# Modelled mutations in a minibinder against an ImmA/IrrE family metallo-endopeptidase

The target is an ImmA/IrrE family metallo-endopeptidase from Xanthomonadaceae, or possibly one domain of it: MSTPEALLRSLGIDSPAGIDLETIAWTCGLDVRYSPLNGCDARIVGMGDRGVLTVNSAQGLARQRFSLAHELGHWQLHRGRLMLCRAEEIEGSVSEARGLEVDADHFAAALLMPRFLFEPAAAALNGRPPWAMAESLAGQFQTSLLATALRMIALDIWSGWLVCHTRTGRPFAFKAPAAEDLGRPPIAVDYRSGAFDIVHAGVEGVVSRQLAGDAWFAGAQRRIAIEHSRAYPPDRALTFVRLA

The starting design is a 74-residue minibinder: MSEIDKFLELLQKAVDELPDEILKQDPLIRVKDLDGKPYVMVIIGNMIFVEPEEQFDEEINDIEINLKELAKKK

Folding the sequences together gives this model.
């Protein structure tokens, strides 16, 4: 089994535009097709080392690319493991199945936004605000803005947090590996944050601020939080945040 | 189109015709290929695999799909 980056390197892919998912899938034994599907984003029908990967054409193009890469991850990593999970389904199967989905998501992210291409592209955008960087990278790699932002976190391009707030729901947050572990950001968005203006006052676009650190992390009142919040439909605010 | 590609395409059509209730059970379903050879279709989430029937020693669902008959449909 090749890692996503090893697979890309073995095919001589050296640019984001060169990431040809149909060709990559073909080298793995999969013929890719696009058609409407009911109830799923993509599906593989396989026998031995050959298969057909159908991508649900009723999705936007970035989502189609992710769905393809995600199922390719299952094909590359999990074919034997899926048969074993089926045999062991009496106990623990739900937890292991969730782990397999996480693995496929990580495979997809690394295939679409490999470190050896994504880091230099981000470095070339050094000095730009993080949401401007994310938009440029999303265009280069043909990925959704959210997937791109998450990759920036995963690769420590933003050495902080990405936090999603809604008006009424629980927030979710992702910490970069190199970021300080300051505990989870607060459930309620702080009045001082641009995220508050987005979710409660309907402000559109990007709001960037420097705040007392306790707006985001308990006990950090003597530090400065740097935040960049943006509207993300429907009714969400996505915030890149770190302590200075 | 290769024989495997045609086989896989017919399998995909057969899966589309199965009731969602059955697909959710992750069943083992008997399949006969275009030459009448017996296989078992294993459905796990969005992944569908076909293996020779003799590789299975567990109970197989009573449902059978005959690809030769399916290929005759218009």
């Amino acid at each position: 089994m090749s890692t996503p980056e090893a697979l890309l390197r073995s095919l001589g892919i050296d640019s984001p535009a060169g990431i040809d998912l149909e060709t990559i899938a073909w080298t793995c034994g999969l013929d890719v097709r696009y058609s409407p599907l009911n109830g799923c984003d993509a599906r593989i029908v396989g026998m031995g080392d050959r298969g057909v990967l159908t991508v649900n054409s009723a999705q936007g193009l970035a989502r189609q690319r992710f769905s393809l890469a995600h199922e390719l991850g299952h094909w590359q990593l999990h074919r034997g493991r899926l048969m074993l999970c089926r045999a062991e389904e009496i106990e623990g199967s739900v937890s292991e199945a969730r782990g397999l989905e996480v693995d496929a998501d990580h495979f997809a992210a690394a295939l679409l936004m490999p470190r050896f291409l994504f880091e230099p592209a981000a470095a070339a955008l050094n000095g730009r605000p993080p949401w401007a960087m994310a938009e440029s990278l999303a265009g280069q790699f043909q990925t959704s803005l959210l997937a791109t932002a998450l990759r920036m976190i995963a690769l420590d391009i933003w050495s902080g947090w990405l936090v999603c707030h809604t008006r009424t729901g629980r927030p979710f947050a992702f910490k970069a590996p190199a970021a300080e572990d300051l505990g989870r950001p607060p459930i309620a968005v702080d009045y001082r944050s641009g995220a508050f203006d987005i979710v409660h006052a309907g402000v559109e676009g990007v709001v960037s601020r420097q705040l007392a650190g306790d707006a985001w992390f308990a006990g950090a009142q003597r530090r400065i939080a740097i935040e960049h919040s943006r509207a993300y439909p429907p009714d969400r605010a996505l915030t890149f945040v770190r302590l200075a | 189109m290769s024989e495997i590609d045609k086989f896989l395409e017919l399998l995909q059509k057969a899966v589309d015709e199965l009731p969602d209730e059955i697909l959710k059970q992750d069943p083992l379903i008997r399949v006969k290929d275009l030459d009448g050879k017996p296989y078992v279709m294993v459905i796990i989430g969005n992944m569908i695999f076909v293996e020779p029937e003799e590789q299975f020693d567990e109970e197989i669902n009573d449902i059978e799909i005959n690809l030769k008959e399916l290929a005759k449909k218009k």

The site centres on target strand A42–M47, which pairs with the binder's third strand. The binder's first helix covers target V45, M47 and V52, while its sheet meets a helical region bearing target W75, R79, L82, M83 and R86.

All structures and outcomes here are computed, and none is measured. Each mutant is built from and compared with the reference, the best design so far.

## 1. Position 58

Mutating E to Q at position 58 lowers predicted affinity. In the reference, this loop residue forms a salt bridge with target R86. The mutant cannot be placed reliably, but glutamine keeps roughly the same shape without the charge, suggesting that the attraction matters here.

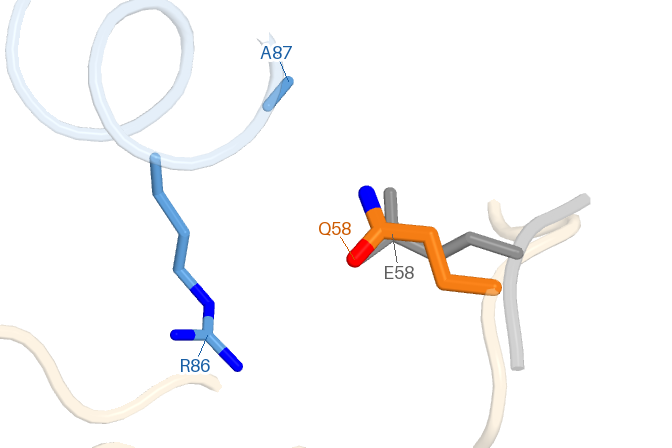
E to Q at position 58 beside target R86 and A87, with the old side chain gray, the new one orange and target residues blue. Only one of the repeated predictions is pictured each time, with dashes for its possible hydrogen bonds; the discussion ignores those that don't recur across predictions.

## 2. Positions 5, 46 and 50

This mutant combines D to E at position 5, N to R at 46 and V to T at 50, and ranks far worse. Originally, binder D5 pairs with target R50, binder N46 hydrogen-bonds to the backbone of target A42 and I44, and binder V50 meets target G46 and M47. No dependable complex emerges. Bulky arginine or polar threonine may disturb the strand pairing.

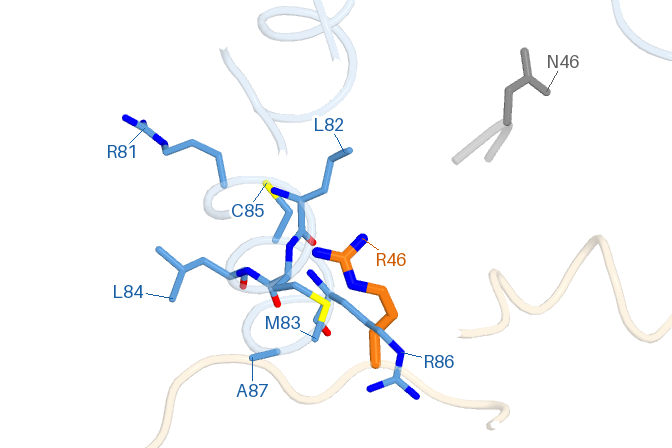
N to R at position 46, overlaid on the reference pose, with target R81–A87.

## 3. Positions 15, 44 and 46

With V to N at position 15, I to E at 44 and N to F at 46, the modelled interface deteriorates sharply. Binder V15 only grazes target R43, whereas binder I44 rests against target L82, M83 and R86. The mutant's placement is uncertain. A charge beside nonpolar residues could be costly, as could losing the hydrogen-bonding amide of binder N46.

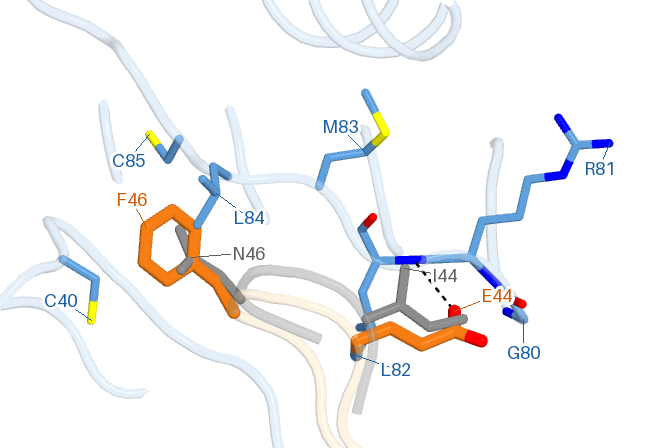
N to F at position 46 and I to E at 44, with target C40 and G80–C85.

## 4. Positions 26 and 56

Changing D to N at position 26 and F to Y at 56 leaves the ranking about level, and neither is kept. Binder loop residue 26 goes from brushing target R86 to hydrogen-bonding with it and target E89, while residue 56 loosens its contact with target M83. Gain and loss may cancel.

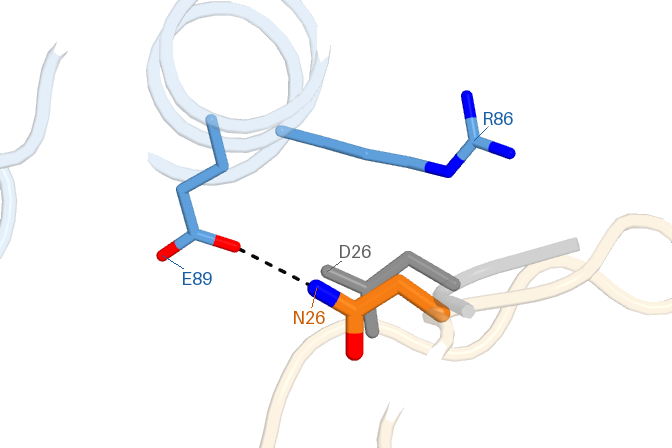
D to N at position 26, with target R86 and E89.

## 5. Position 49

The mutant carrying F to Y at position 49 underperforms in silico. Binder F49, on the third strand, lies against target R79. Tyrosine adds a hydroxyl that needs water or a polar partner, but without a trustworthy pose the cause remains unclear.

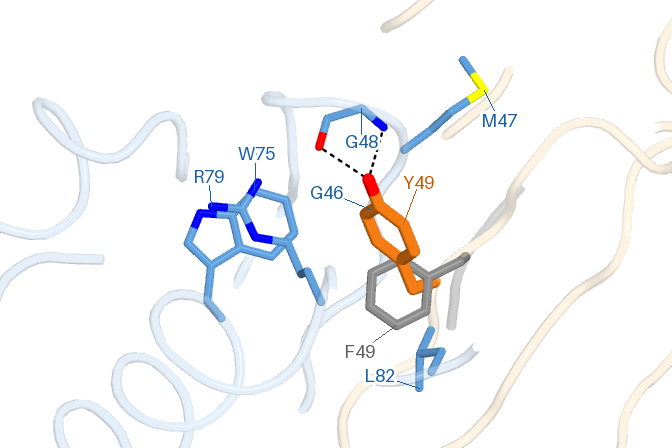
F to Y at position 49, with target G46–G48, W75 and R79.

## 6. Positions 15 and 42

With V to W at position 15 and V to R at 42, the design is expected to be a weaker binder. The original valines lie near target R43 and against target M83, respectively. The new arrangement is unresolved; either larger residue might crowd the interface, and arginine could be repelled by target R86.

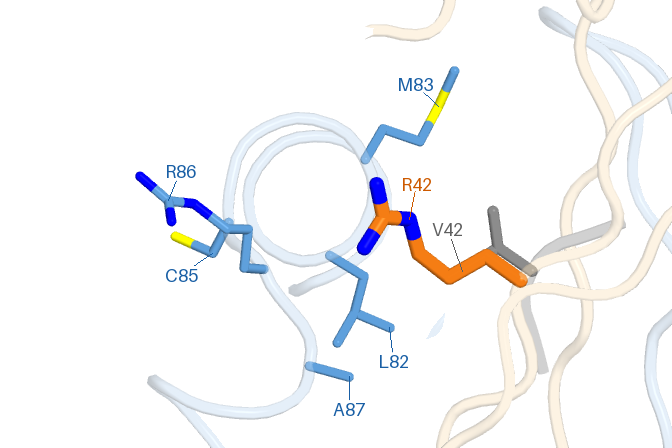
V to R at position 42, with target L82, M83 and R86.

## 7. Positions 12, 20 and 49

Combining Q to V at position 12, D to E at 20 and F to Y at 49 improves the modelled interface, and this mutant becomes the reference. In the first helix, binder V12 gives up a hydrogen bond to target T54 but adds target V52 to its contact with V45, matching a nonpolar patch. In the second, the longer E20 newly reaches target N38.

Binder Y49 retains target R79, adds G46–G48 and W75, and hydrogen-bonds to the G48 backbone. Meanwhile, binder V15 gains target V45, and binder L8 loses target V45 and V52. Because tyrosine alone ranks worse, the gain appears to require at least one companion mutation.

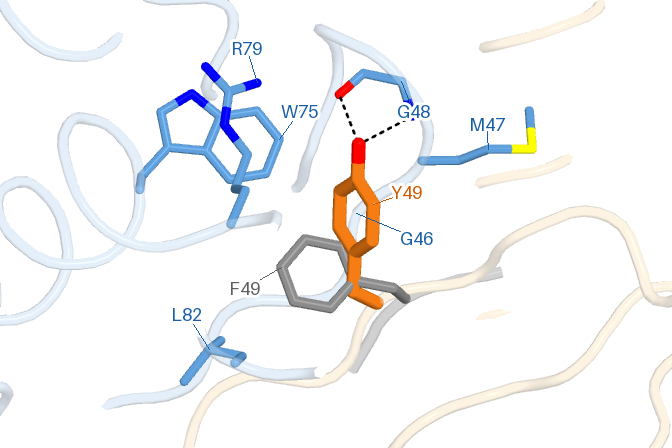
F to Y at position 49, with target G46–G48, W75, R79 and L82.

## 8. Position 47

Predicted affinity is higher with M to F at position 47, which is carried forward. The methionine sits among target I44, H74, W75 and L82. Phenylalanine keeps these neighbours and adds target R79. A rigid aromatic ring probably fills this largely hydrophobic pocket better than a flexible chain.

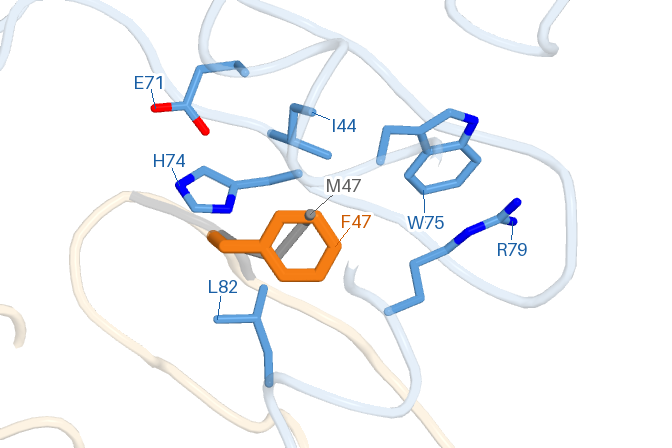
M to F at position 47, with target I44, H74, W75, R79 and L82.

## 9. Positions 4, 42 and 50

Together, I to E at position 4, V to L at 42 and V to I at 50 rank worse. Binder residue 4 trades packing against target M47 and R50 for a salt bridge with the latter, and binder L8 loses target G46. The enlarged binder residues 42 and 50 keep their partners, so their bulk reaches nothing new.

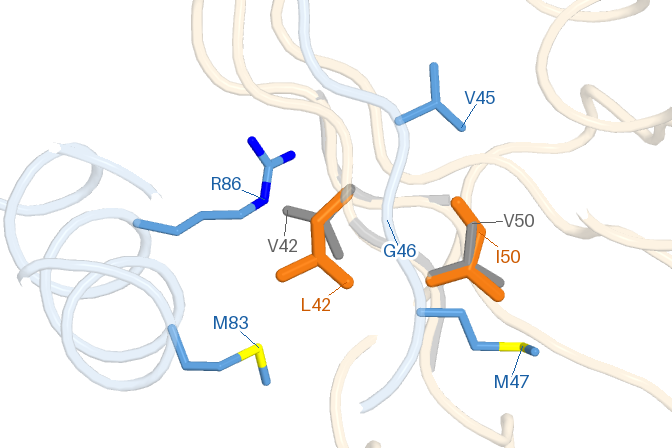
V to I at position 50 and V to L at 42, with target V45–M47, M83 and R86.

## 10. Positions 42 and 50

On their own, V to L at position 42 and V to I at 50 also underperform in silico. Binder L42 adds target R86 to M83, and binder I50 retains target G46 and M47. These contacts do not explain the decline, but it evidently needs no mutation at position 4.

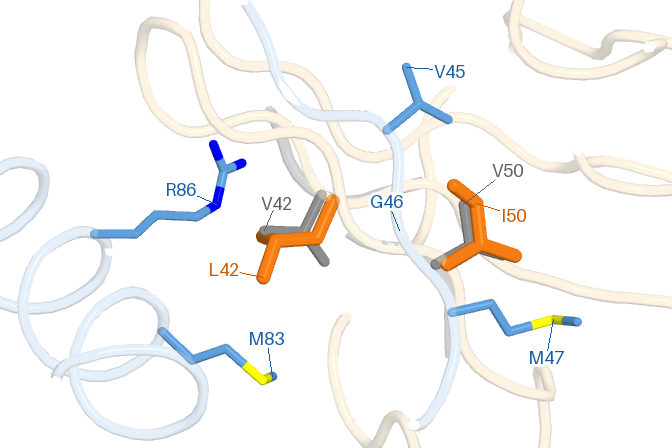
V to I at position 50 and V to L at 42, beside target V45–M47, M83 and R86.

## 11. Positions 4 and 9

Predicted affinity hardly moves with I to D at position 4 and E to Q at 9, so the reference stands. The first helix loses close contact between residue 4 and target M47 and R50, along with residue 9's salt bridge to target R33. Neighbours may compensate: binder D16 picks up that arginine, and binder L8 shifts from target G46 to V45 and V52.

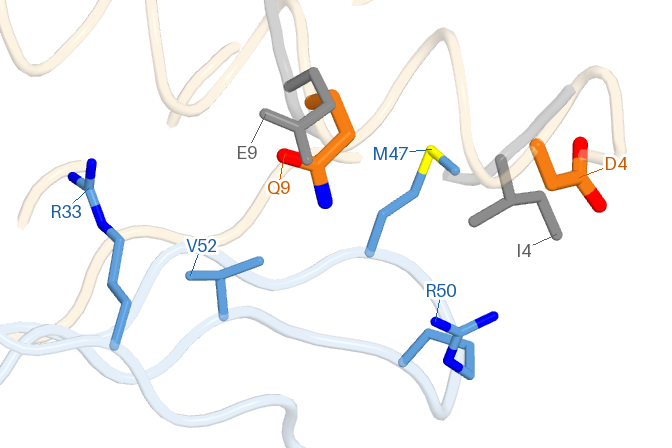
I to D at position 4 and E to Q at 9, with target R33, M47, R50 and V52.

## 12. Positions 4, 58 and 74

A mutant with I to E at position 4, E to Q at 58 and K to R at 74 ranks about the same and is set aside. Binder residue 4 again loses packing, L8 shifts as before, and residue 74 has no stable target partner. Binder E58 only skirts target R86 in this reference, which may explain why removing its charge is now tolerated.

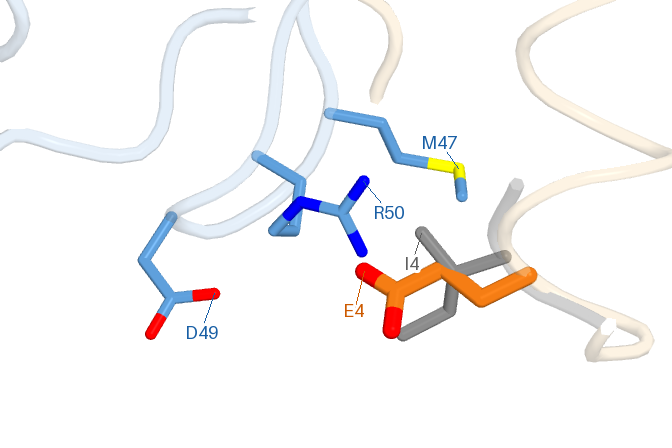
I to E at position 4, with target M47, D49 and R50.

## 13. Positions 47, 49 and 50

Mutating F to D at position 47, Y to Q at 49 and V to N at 50 gives much lower predicted affinity. The original third-strand residues cover target I44, M47, W75 and L82, among others. No reliable pose is found, plausibly because polar replacements cannot supply that hydrophobic cover and aspartate is costly to bury.

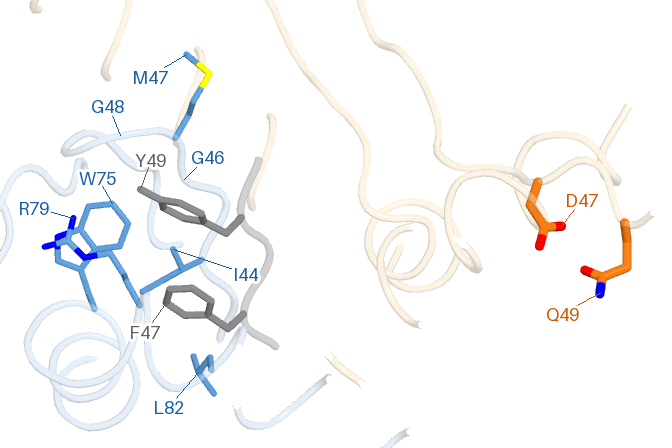
Y to Q at position 49 and F to D at 47, overlaid on the reference pose, with target I44, M47, W75, R79 and L82.

## 14. Positions 11, 23 and 47

With L to W at position 11, L to A at 23 and F to M at 47, the modelled interface deteriorates. Binder W11 extends beyond target V45 to G46 and M47, hydrogen-bonding to the G46 backbone, while binder residues 15 and 23 lose target R43. Binder residue 47 exchanges target L82 for H78. Losing its ring probably contributes, given mutant 8, although the effects are not separated here.

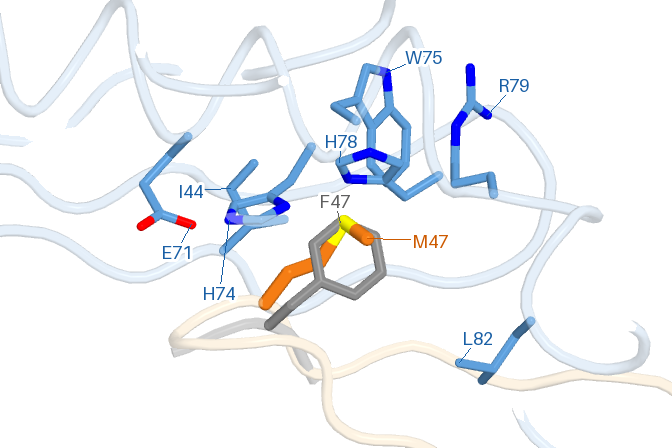
F to M at position 47, with target I44, H74, W75, H78, R79 and L82.

## 15. Positions 11 and 44

The mutant with L to A at position 11 and I to N at 44 outperforms the reference in silico and replaces it. Binder A11 largely withdraws from target V45, which binder L8 now contacts. On the second strand, binder N44 exchanges packing against target L82 and R86 for a hydrogen bond to the L82 backbone. A better-seated helix, the new bond, or both could be responsible.

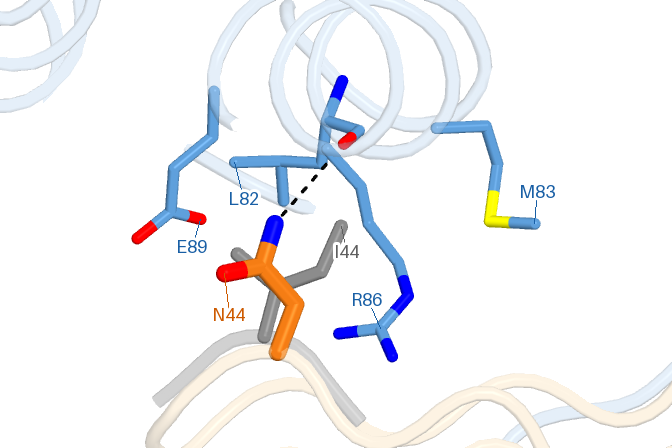
I to N at position 44, with target L82, M83, R86 and E89.

## 16. Positions 42, 50 and 58

Introducing V to L at position 42, V to I at 50 and E to Q at 58 leaves predicted affinity essentially unchanged, and none is retained. Binder L42 moves from target M83 and R86 to L84, while residue 58 remains without a lasting contact. Binder I50 and Y49 gain target M47 and R79, respectively, perhaps offsetting the loss of binder N44's hydrogen bond.

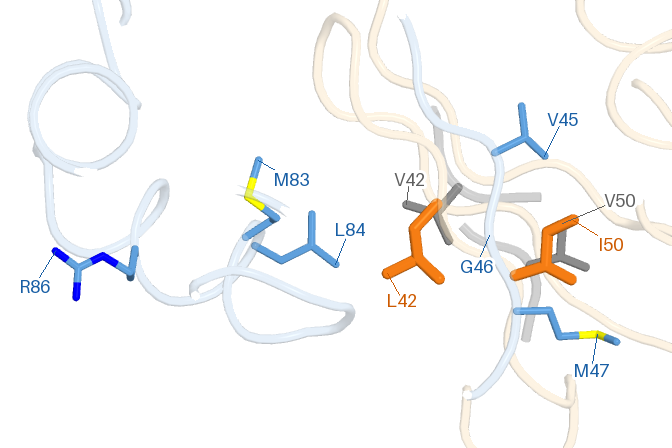
V to I at position 50 and V to L at 42, with target V45–M47, M83, L84 and R86.

## The final design and the target's preferences

Mutant 15 is the best overall: MSEIDKFLELAVKAVDELPEEILKQDPLIRVKDLDGKPYVMVINGNFIYVEPEEQFDEEINDIEINLKELAKKK

It carries the new residues A11, V12, E20, N44, F47 and Y49, ranks far better than the start, and has a confidently predicted interface.

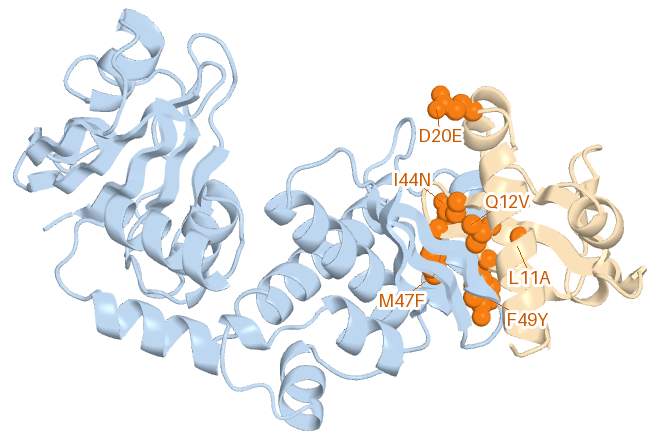
The final complex, with the target pale blue, the binder pale orange and side chains that differ from the start as orange spheres.

The predictions favor a binder whose residues 46, 48 and 50 pair through their backbones with target I44 and G46, with asparagine at 46 also reaching the target A42 backbone. The clearest side-chain preference is phenylalanine at 47, in the pocket of target I44, W75, R79 and L82. Nonpolar first-helix residues cover target V45, M47 and V52. Binder V12, E20 and Y49 are supported only as a group, as are the small A11 and neutral, polar N44.

Valine suffices at binder positions 42 and 50, where joint enlargement brings no predicted gain, while positions 4, 9 and 58 tolerate change in some backgrounds. The predictions discourage neutralizing binder E58 while it pairs with target R86. On the evidence of combined mutations, they also disfavor charge at 42 or 44, bulk at 46, and polar replacements across 47, 49 and 50.